Designing a nanobody against a Cryobacterium acyl carrier protein

How does a binder grip a small surface where acidic, basic and oily side chains lie close together? Covering the oily ones frees water, but covering a charge is costly unless it finds a polar partner. The acyl carrier protein from Cryobacterium poses this problem for a nanobody.

Target sequence: MNEQDARAAVHAAIGQVAPDVDTEDLVETSRLRQDLELDSLDFLRLIETISQATGVDVPERDYTQVSTVKGLVEYVAAHG

Starting nanobody: QVQLVESGGGVVQAGGSLRLSCAASGSGFSILLMAWYRQAPGNVRRLVAAIDSRTGRTNYEDSVRGRFTISRDNAENTVSLQMNSLKPEDTAIYYCNVMIEGLDTRPIGMSWGQGTQVTVSS

In silico complex, binder last:
């Protein structure tokens, strides 16, 4: 899918997992755990939410690629 | 690099109990999550239970909720899974899993144990 659609899906999933995050002001280089303060269970829920919304699965071997908002958007765009 | 040592699997009759244990060792990382997954014959590997290292929050697969308890020993970097009221459907290879982060800006990584067989006979 194109990057704009992937970004929209990722931002929606972040808003669903962490309602306190303002996704309109989300910085793409934000680190999911350190900057958005998602704990490890939130991260797993985020991956599942994206899978349900887009059909894009992020297998555990690829978690190293999706530690930032930008990384996750690029991953979804490339595999969607 | 993290090393995982699993123990506690075996054969037990339905209604019985087992306790799995997994010790994580190594340096240069923080443990974010400790978890147990299982894989039954002919099925994909699925999450059974997980515990967040920072918050202590837990999550359980619906089929084990109320029967299994995940716990962490902070002093020994050990995670345990107490499995009570075991059913034949719980028969699987159980895998210890840790999610780690390097102490610098390195990305998130995962590590897996070798797996331990749990067999519940009726």
């Amino acid at each position: 899918m194109n990057e704009q659609d992937a970004r929209a899906a990722v931002h929606a999933a972040i808003g669903q997992v962490a309602p306190d995050v303002d996704t309109e002001d989300l910085v793409e280089t934000s680190r999911l755990r350190q900057d958005l303060e998602l704990d490890s269970l939130d991260f797993l829920r985020l991956i599942e939410t994206i899978s349900q919304a887009t059909g894009v699965d992020v297998p555990e071997r690829d978690y190293t690629q999706v530690s930032t908002v930008k990384g996750l958007v690029e991953y979804v765009a490339a595999h969607g | 690099q993290v090393q995982l040592v699993e123990s506690g699997g075996g054969v037990v009759q339905a209604g019985g109990s087992l306790r799995l244990s997994c010790a994580a060792s190594g340096s240069g990382f923080s443990i974010l999550l400790m978890a147990w997954y299982r894989q039954a014959p002919g099925n994909v590997r699925r999450l059974v239970a997980a515990i967040d290292s920072r918050t202590g929050r837990t999550n359980y697969e619906d089929s084990v909720r109320g029967r299994f308890t995940i716990s962490r020993d902070n002093a020994e970097n050990t995670v345990s899974l107490q499995m009570n009221s075991l059913k034949p459907e719980d028969t699987a290879i159980y895998y210890c899993n840790v999610m780690i982060e390097g102490l610098d800006t390195r990305p998130i990584g995962m590590s897996w144990g070798q797996g331990t067989q749990v067999t519940v006979s009726s």

All structures and binding outcomes here are computed, not measured. Numbering is sequential along each chain and follows no antibody scheme. Each trial makes swaps in the template, the best nanobody so far, whose binding loops are CDR1, CDR2 and CDR3.

1. What do L33A in CDR1 and I100L and E101R in CDR3 do? Prediction: Computed binding drops sharply. Binder Leu33 originally rests on target Ser40 and Leu41, Glu101 forms a salt bridge with target Arg33, and Ile100 has no steady partner. The variant cannot be placed reliably. Charge repulsion and lost packing are both plausible causes.

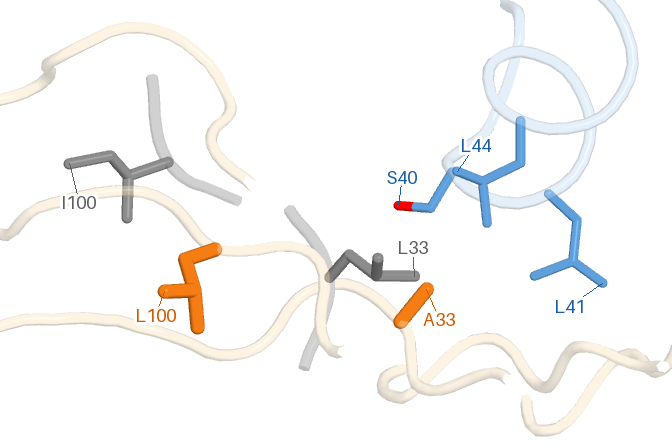
L33A and I100L near target Ser40, Leu41 and Leu44, with old side chains gray, new ones orange and target residues blue. Dashes in these pictures mark polar contacts in a single prediction; some don't hold up in repeat predictions, and the text doesn't count them.

2. How does P107A in CDR3 fare? Prediction: It is far superior by the score, and Ala107 enters the template. Proline lies against target Thr64, which alanine only grazes, so contacts do not explain the gain. Removing proline's rigid ring may let the loop settle better.

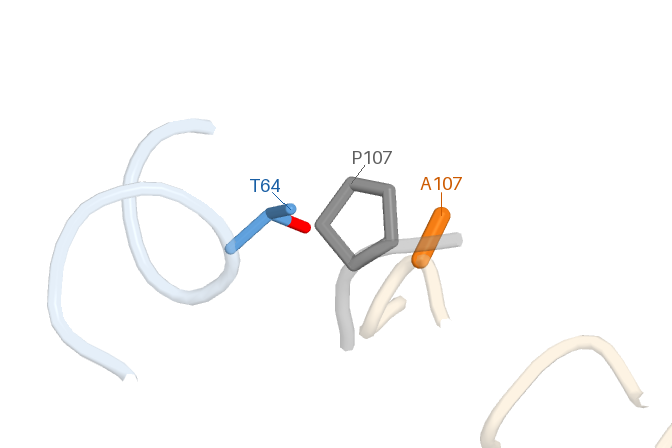
P107A beside target Thr64, with the old binder laid onto the new pose.

3. What follows from L33Q, A50S in CDR2 and I108L in CDR3? Prediction: Predicted binding is much weaker. In the template, Ile108 packs against target Tyr63 and makes a backbone hydrogen bond with Thr64, while Ala50 brushes target Leu41. No dependable complex emerges. Added polarity near Leu41 or altered branching at 108 could be responsible.

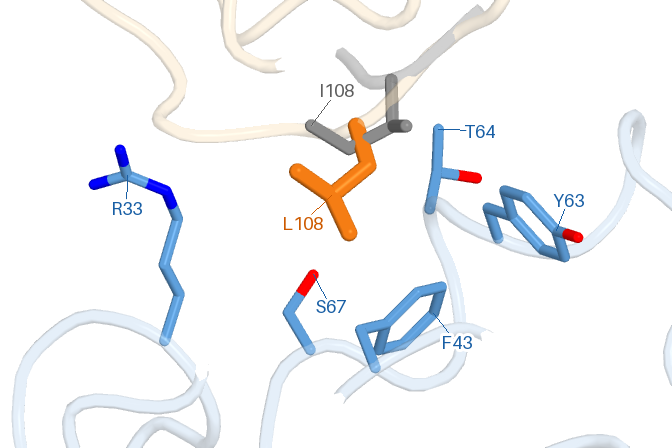
I108L near target Phe43, Tyr63 and Thr64.

4. What about L32I and L33A in CDR1 with T58I in CDR2? Prediction: The set is computed to be highly unfavorable. Ile32 keeps leucine's contact with target Arg33 but loses its backbone hydrogen bond to Ser40. Binder Ala33 and Asn59 no longer cover target Leu41, which position 58 skims before and after. The CDR1 grip appears to loosen.

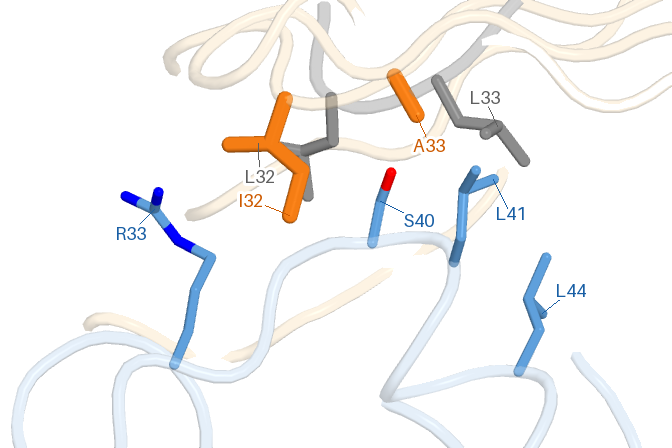
L32I and L33A near target Arg33, Ser40 and Leu41.

5. What does I108F do alone? Prediction: Computed binding goes down steeply. Isoleucine's contacts with target Tyr63 and Thr64 give way to an uncertain pose. The larger ring may not fit with this template's other side chains.

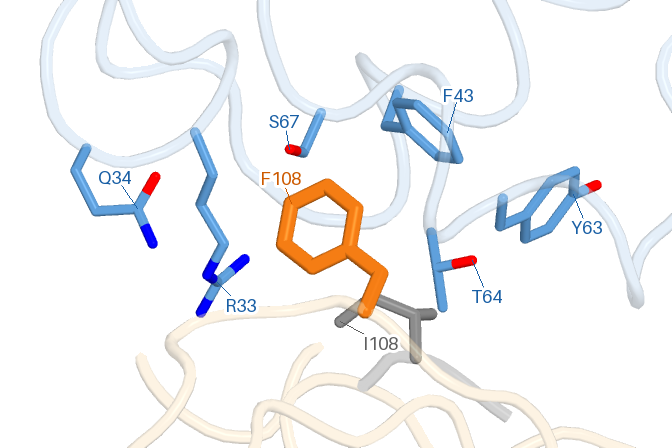
I108F among target Arg33, Phe43, Tyr63 and Thr64.

6. What does L32F do alone? Prediction: It is predicted to be very harmful. Phe32 retains leucine's contacts and adds packing against target Ser40. However, binder Leu33 leaves target Leu41, and target Asp39 loses its hydrogen bond from binder Thr55 and its packing against binder Arg57. The ring seems to fit at its neighbors' expense.

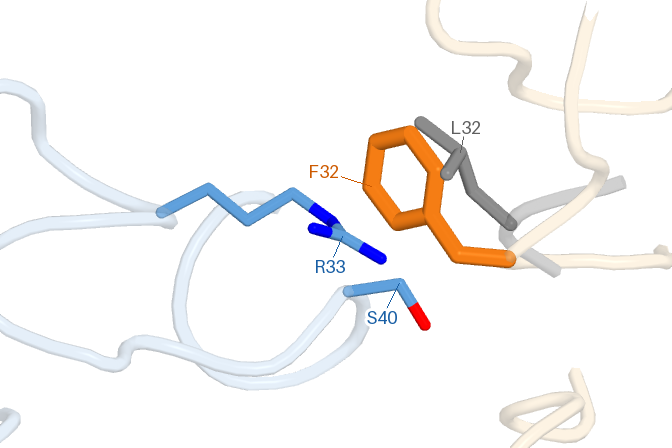
L32F beside target Arg33 and Ser40.

7. How does CDR2 respond to R54S, R57V and N59E? Prediction: The variant is far inferior by the score. Binder Arg57 normally forms salt bridges with target Asp39 and Asp42, Asn59 lies on target Leu41, and Arg54 hardly reaches the target. No credible pose remains, possibly because the loop becomes more negative opposite an acidic patch.

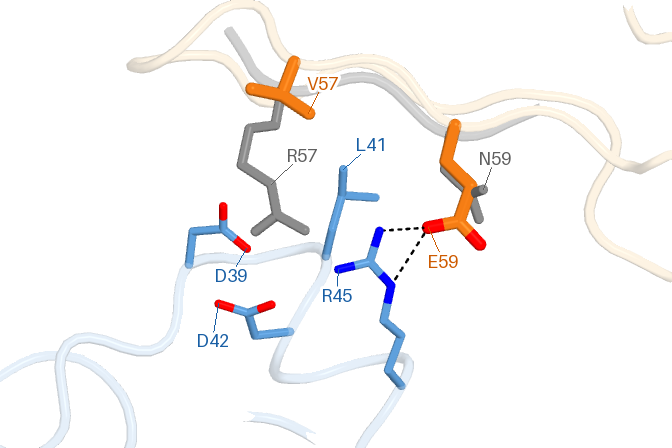
R57V and N59E near target Asp39, Leu41, Asp42 and Arg45.

8. What is the effect of R57E by itself? Prediction: Predicted binding weakens greatly. A carboxylate replaces the positive partner of target Asp39 and Asp42, and the pose becomes unreliable. Those acids apparently matter more here than nearby target Arg45, which could attract glutamate.

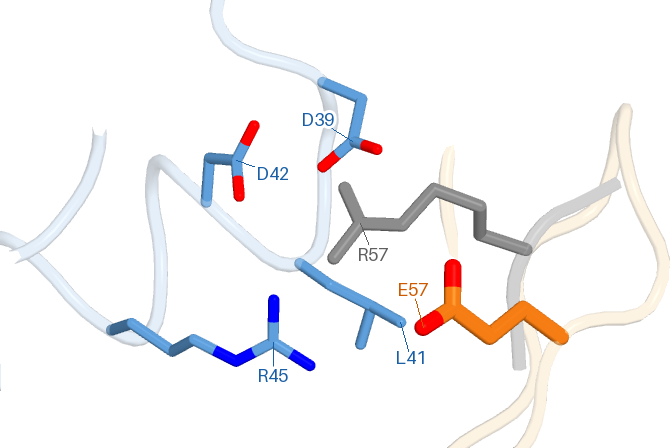
R57E near target Asp39, Asp42 and Arg45.

9. How does E101V change things? Prediction: Computed binding falls a long way. Valine makes only glancing contact with target Arg33, where glutamate forms a salt bridge. This lone swap suggests that the charge pair is valuable.

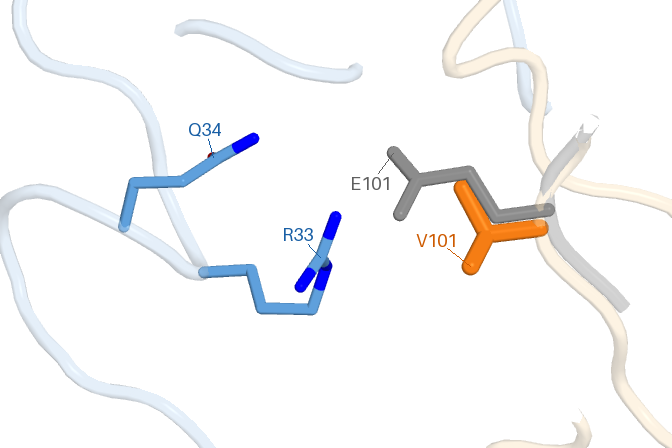
E101V beside target Arg33 and Gln34.

10. What comes of D52E, R54G and T55Y in CDR2? Prediction: Together they are computed to be strongly unfavorable. Binder Asp52 hydrogen-bonds to the backbone and side chain of target Ser40, and binder Thr55 bonds to target Asp39. The variant has no trustworthy placement. Larger side chains may disrupt these short-range bonds, and glycine may slacken the loop.

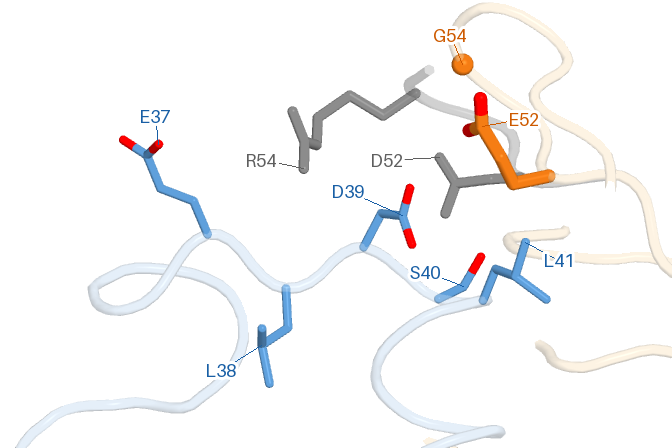
D52E and R54G near target Glu37, Asp39 and Ser40.

11. How does CDR3 take M99N, R106P and I108L? Prediction: The combination is predicted to be very harmful. In the template, Met99 touches target Leu44, Arg106 sits near the like-charged target Arg31, and Ile108 meets target Tyr63. The new pose is unresolved. Lost oily contact or proline's backbone constraint could outweigh any relief from repulsion.

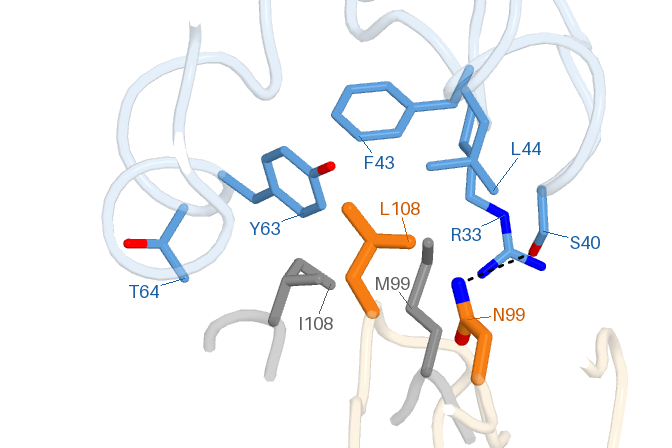
M99N and I108L near target Phe43, Leu44 and Tyr63.

12. What happens with L33N, D52E and N59Y? Prediction: Predicted binding is far weaker. Asn33 trades leucine's packing for hydrogen bonds to target Ser40, and Tyr59 reaches target Arg45 as well as Leu41. But Glu52 loses the bond to Ser40's backbone, binder Leu32 leaves target Arg33, and binder Thr55 stops bonding to target Asp39. The new contacts apparently cannot replace the old.

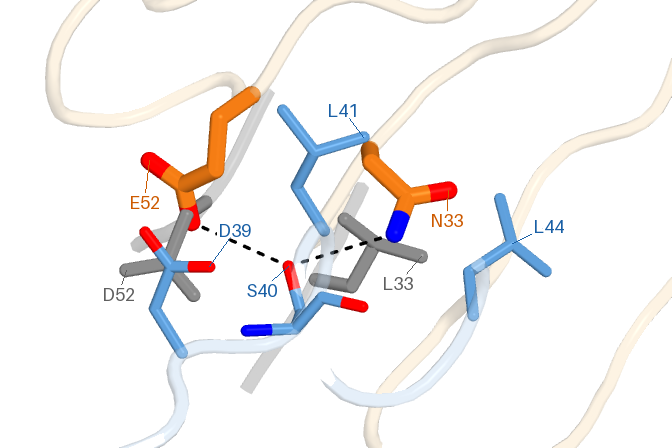
D52E and L33N near target Asp39, Ser40 and Leu41.

13. What happens with L32F and M34Y in CDR1 plus I108F? Prediction: Computed binding goes up, and all three swaps join the template. Phe32 extends beyond leucine's packing on target Arg33 to Asp39, Ser40 and Phe43. Phe108 covers target Arg33, Phe43 and Ser67 as well as Tyr63. Binder Ser30 and Ile31 gain hydrogen bonds to target Arg33, although binder Leu33 leaves target Leu41. Each ring is predicted to be harmful alone, so they may cooperate around their shared partners, Arg33 and Phe43. Tyr34 has no steady target contact, but an indirect role remains possible.

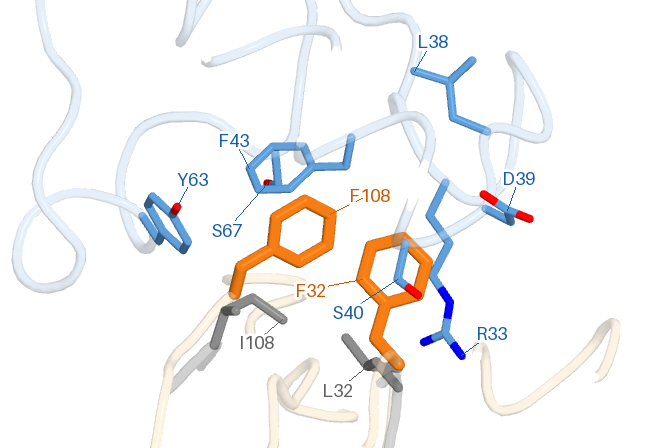
I108F and L32F among target Arg33, Ser40, Phe43 and Tyr63.

14. Where do F32Y, T55S and E101K lead? Prediction: This design is much inferior by the score, and its placement is uncertain. Lysine replaces the glutamate that engages target Arg33 and Gln34, making repulsion a likely factor. An added hydroxyl on the closely packed ring, or a changed partner for target Asp39, could also contribute.

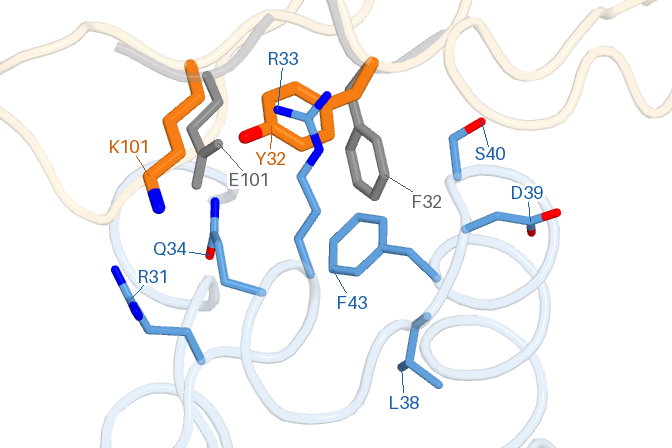
F32Y and E101K near target Arg33, Gln34 and Phe43, with the variant laid onto the template's pose.

15. How do L33V, E101D and F108Y fare? Prediction: Computed binding goes far down. The template's residues contact target Ser40, Arg33 and Phe43, respectively, but the variant finds no convincing pose. Each swap stays within its chemical family, which suggests that reach and shape also matter, though no single culprit is isolated.

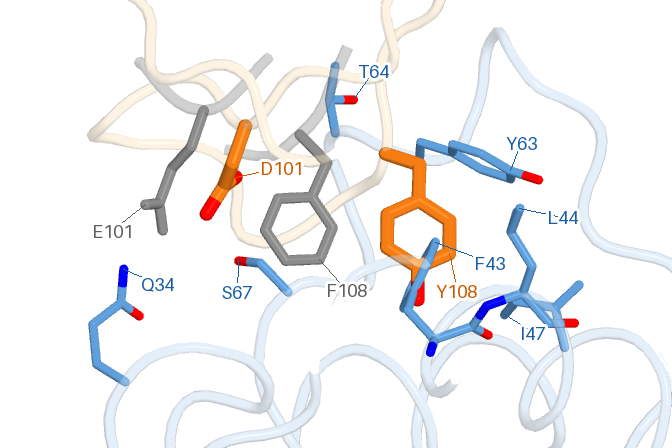
F108Y and E101D near target Gln34, Phe43 and Tyr63, with the variant laid onto the template's pose.

16. What results from L33P, R57E and R106W? Prediction: Predicted binding is much weaker, and the nanobody docks differently. Pro33 still meets target Ser40, while Glu57 pairs with target Arg45 instead of Asp39 and Asp42. Position 106 loses its backbone bond to target Ser67, and its tryptophan covers a patch including target Arg33 and Phe43. That packing apparently does not repay the loss of the earlier arrangement.

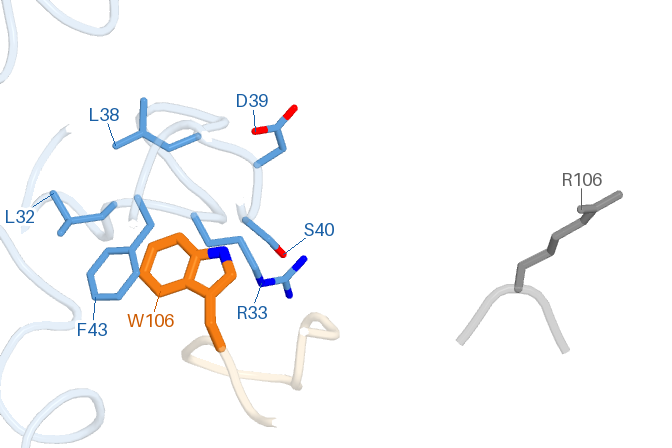
R106W near target Arg33, Leu38 and Phe43, with the old binder laid onto the new pose.

17. What about F32L, D52N and E101R? Prediction: The trio is computed to be highly unfavorable, with no reliable complex. It removes a ring from target Phe43, alters a hydrogen-bond acceptor at target Ser40 and reverses the charge facing target Arg33. Any of these could contribute.

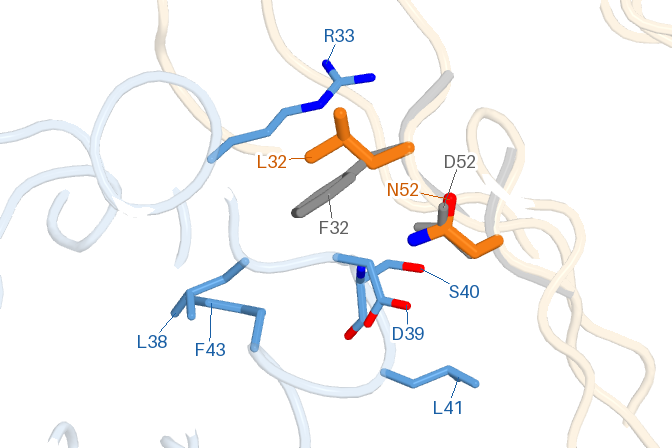
F32L and D52N near target Asp39, Ser40 and Phe43, with the variant laid onto the template's pose.

18. What does F108I do alone? Prediction: Computed binding declines sharply. Isoleucine still meets target Phe43, Tyr63 and Ser67, but not Arg33. Binder Ser30 and Ile31 lose their bonds to that arginine, and binder Phe32 leaves target Asp39. With Phe32 and Tyr34 present, the ring at 108 seems to support CDR1's contacts, in contrast to trial 5.

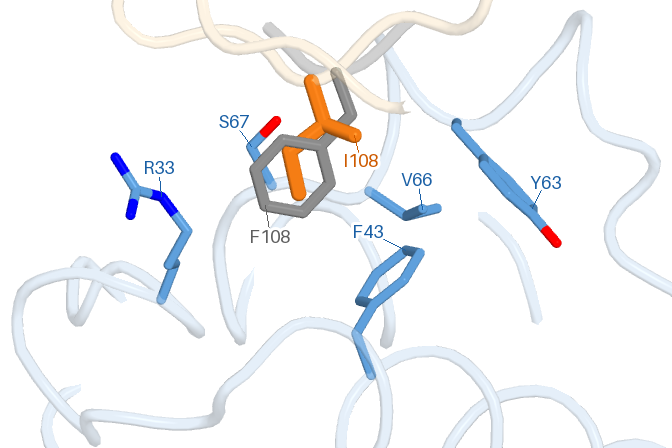
F108I near target Arg33, Phe43, Tyr63 and Ser67.

19. How does S53R in CDR2 fare? Prediction: It is predicted to be severely harmful. Serine only brushes target Arg33, and the variant cannot be positioned with confidence. A long, positive side chain may crowd or repel that arginine.

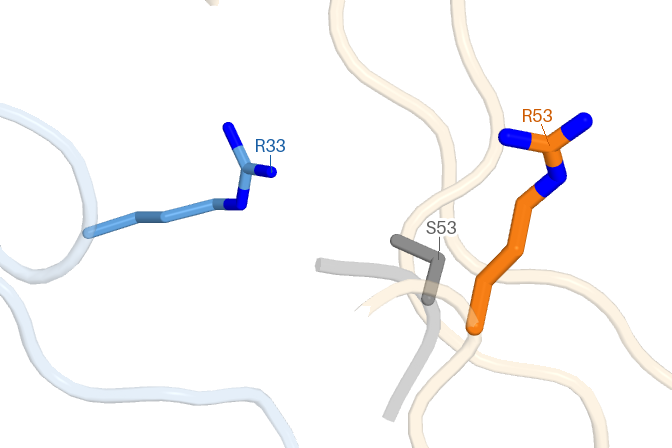
S53R beside target Arg33.

The best design comes from trial 13 and carries L32F, M34Y, P107A and I108F. Its interface is confidently modelled, and its predicted binding is far stronger than the starting nanobody's.

Final nanobody: QVQLVESGGGVVQAGGSLRLSCAASGSGFSIFLYAWYRQAPGNVRRLVAAIDSRTGRTNYEDSVRGRFTISRDNAENTVSLQMNSLKPEDTAIYYCNVMIEGLDTRAFGMSWGQGTQVTVSS

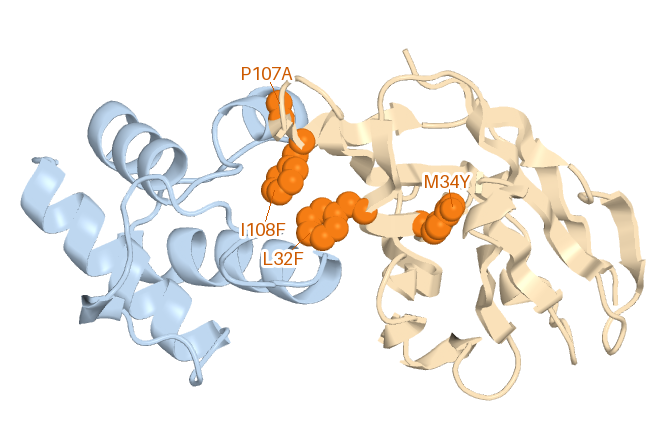
The final complex, with the target pale blue, the binder pale orange and side chains that differ from the start as orange spheres.

What does this target want from a binder? Around target Arg33 and Phe43, the predictions favor phenylalanines at binder positions 32 and 108 together, tested alongside Tyr34, with alanine rather than proline at 107. Target Arg33 also takes polar partners: a salt bridge from binder Glu101 and hydrogen bonds from Ser30 and Ile31. Along target Asp39 to Asp42, the favored binder keeps a positive Arg57 and short hydrogen-bonding side chains, Asp52 and Thr55. Binder Leu33, Asn59, Met99, Met110 and Trp112 supply the surrounding packing, though none is tested alone.

The predictions argue against an acid at binder position 57, losing the acid at 101, arginine at 53, or installing either phenylalanine without the other. They favor judging neighboring swaps together, since a side chain's computed effect can reverse when its surroundings change.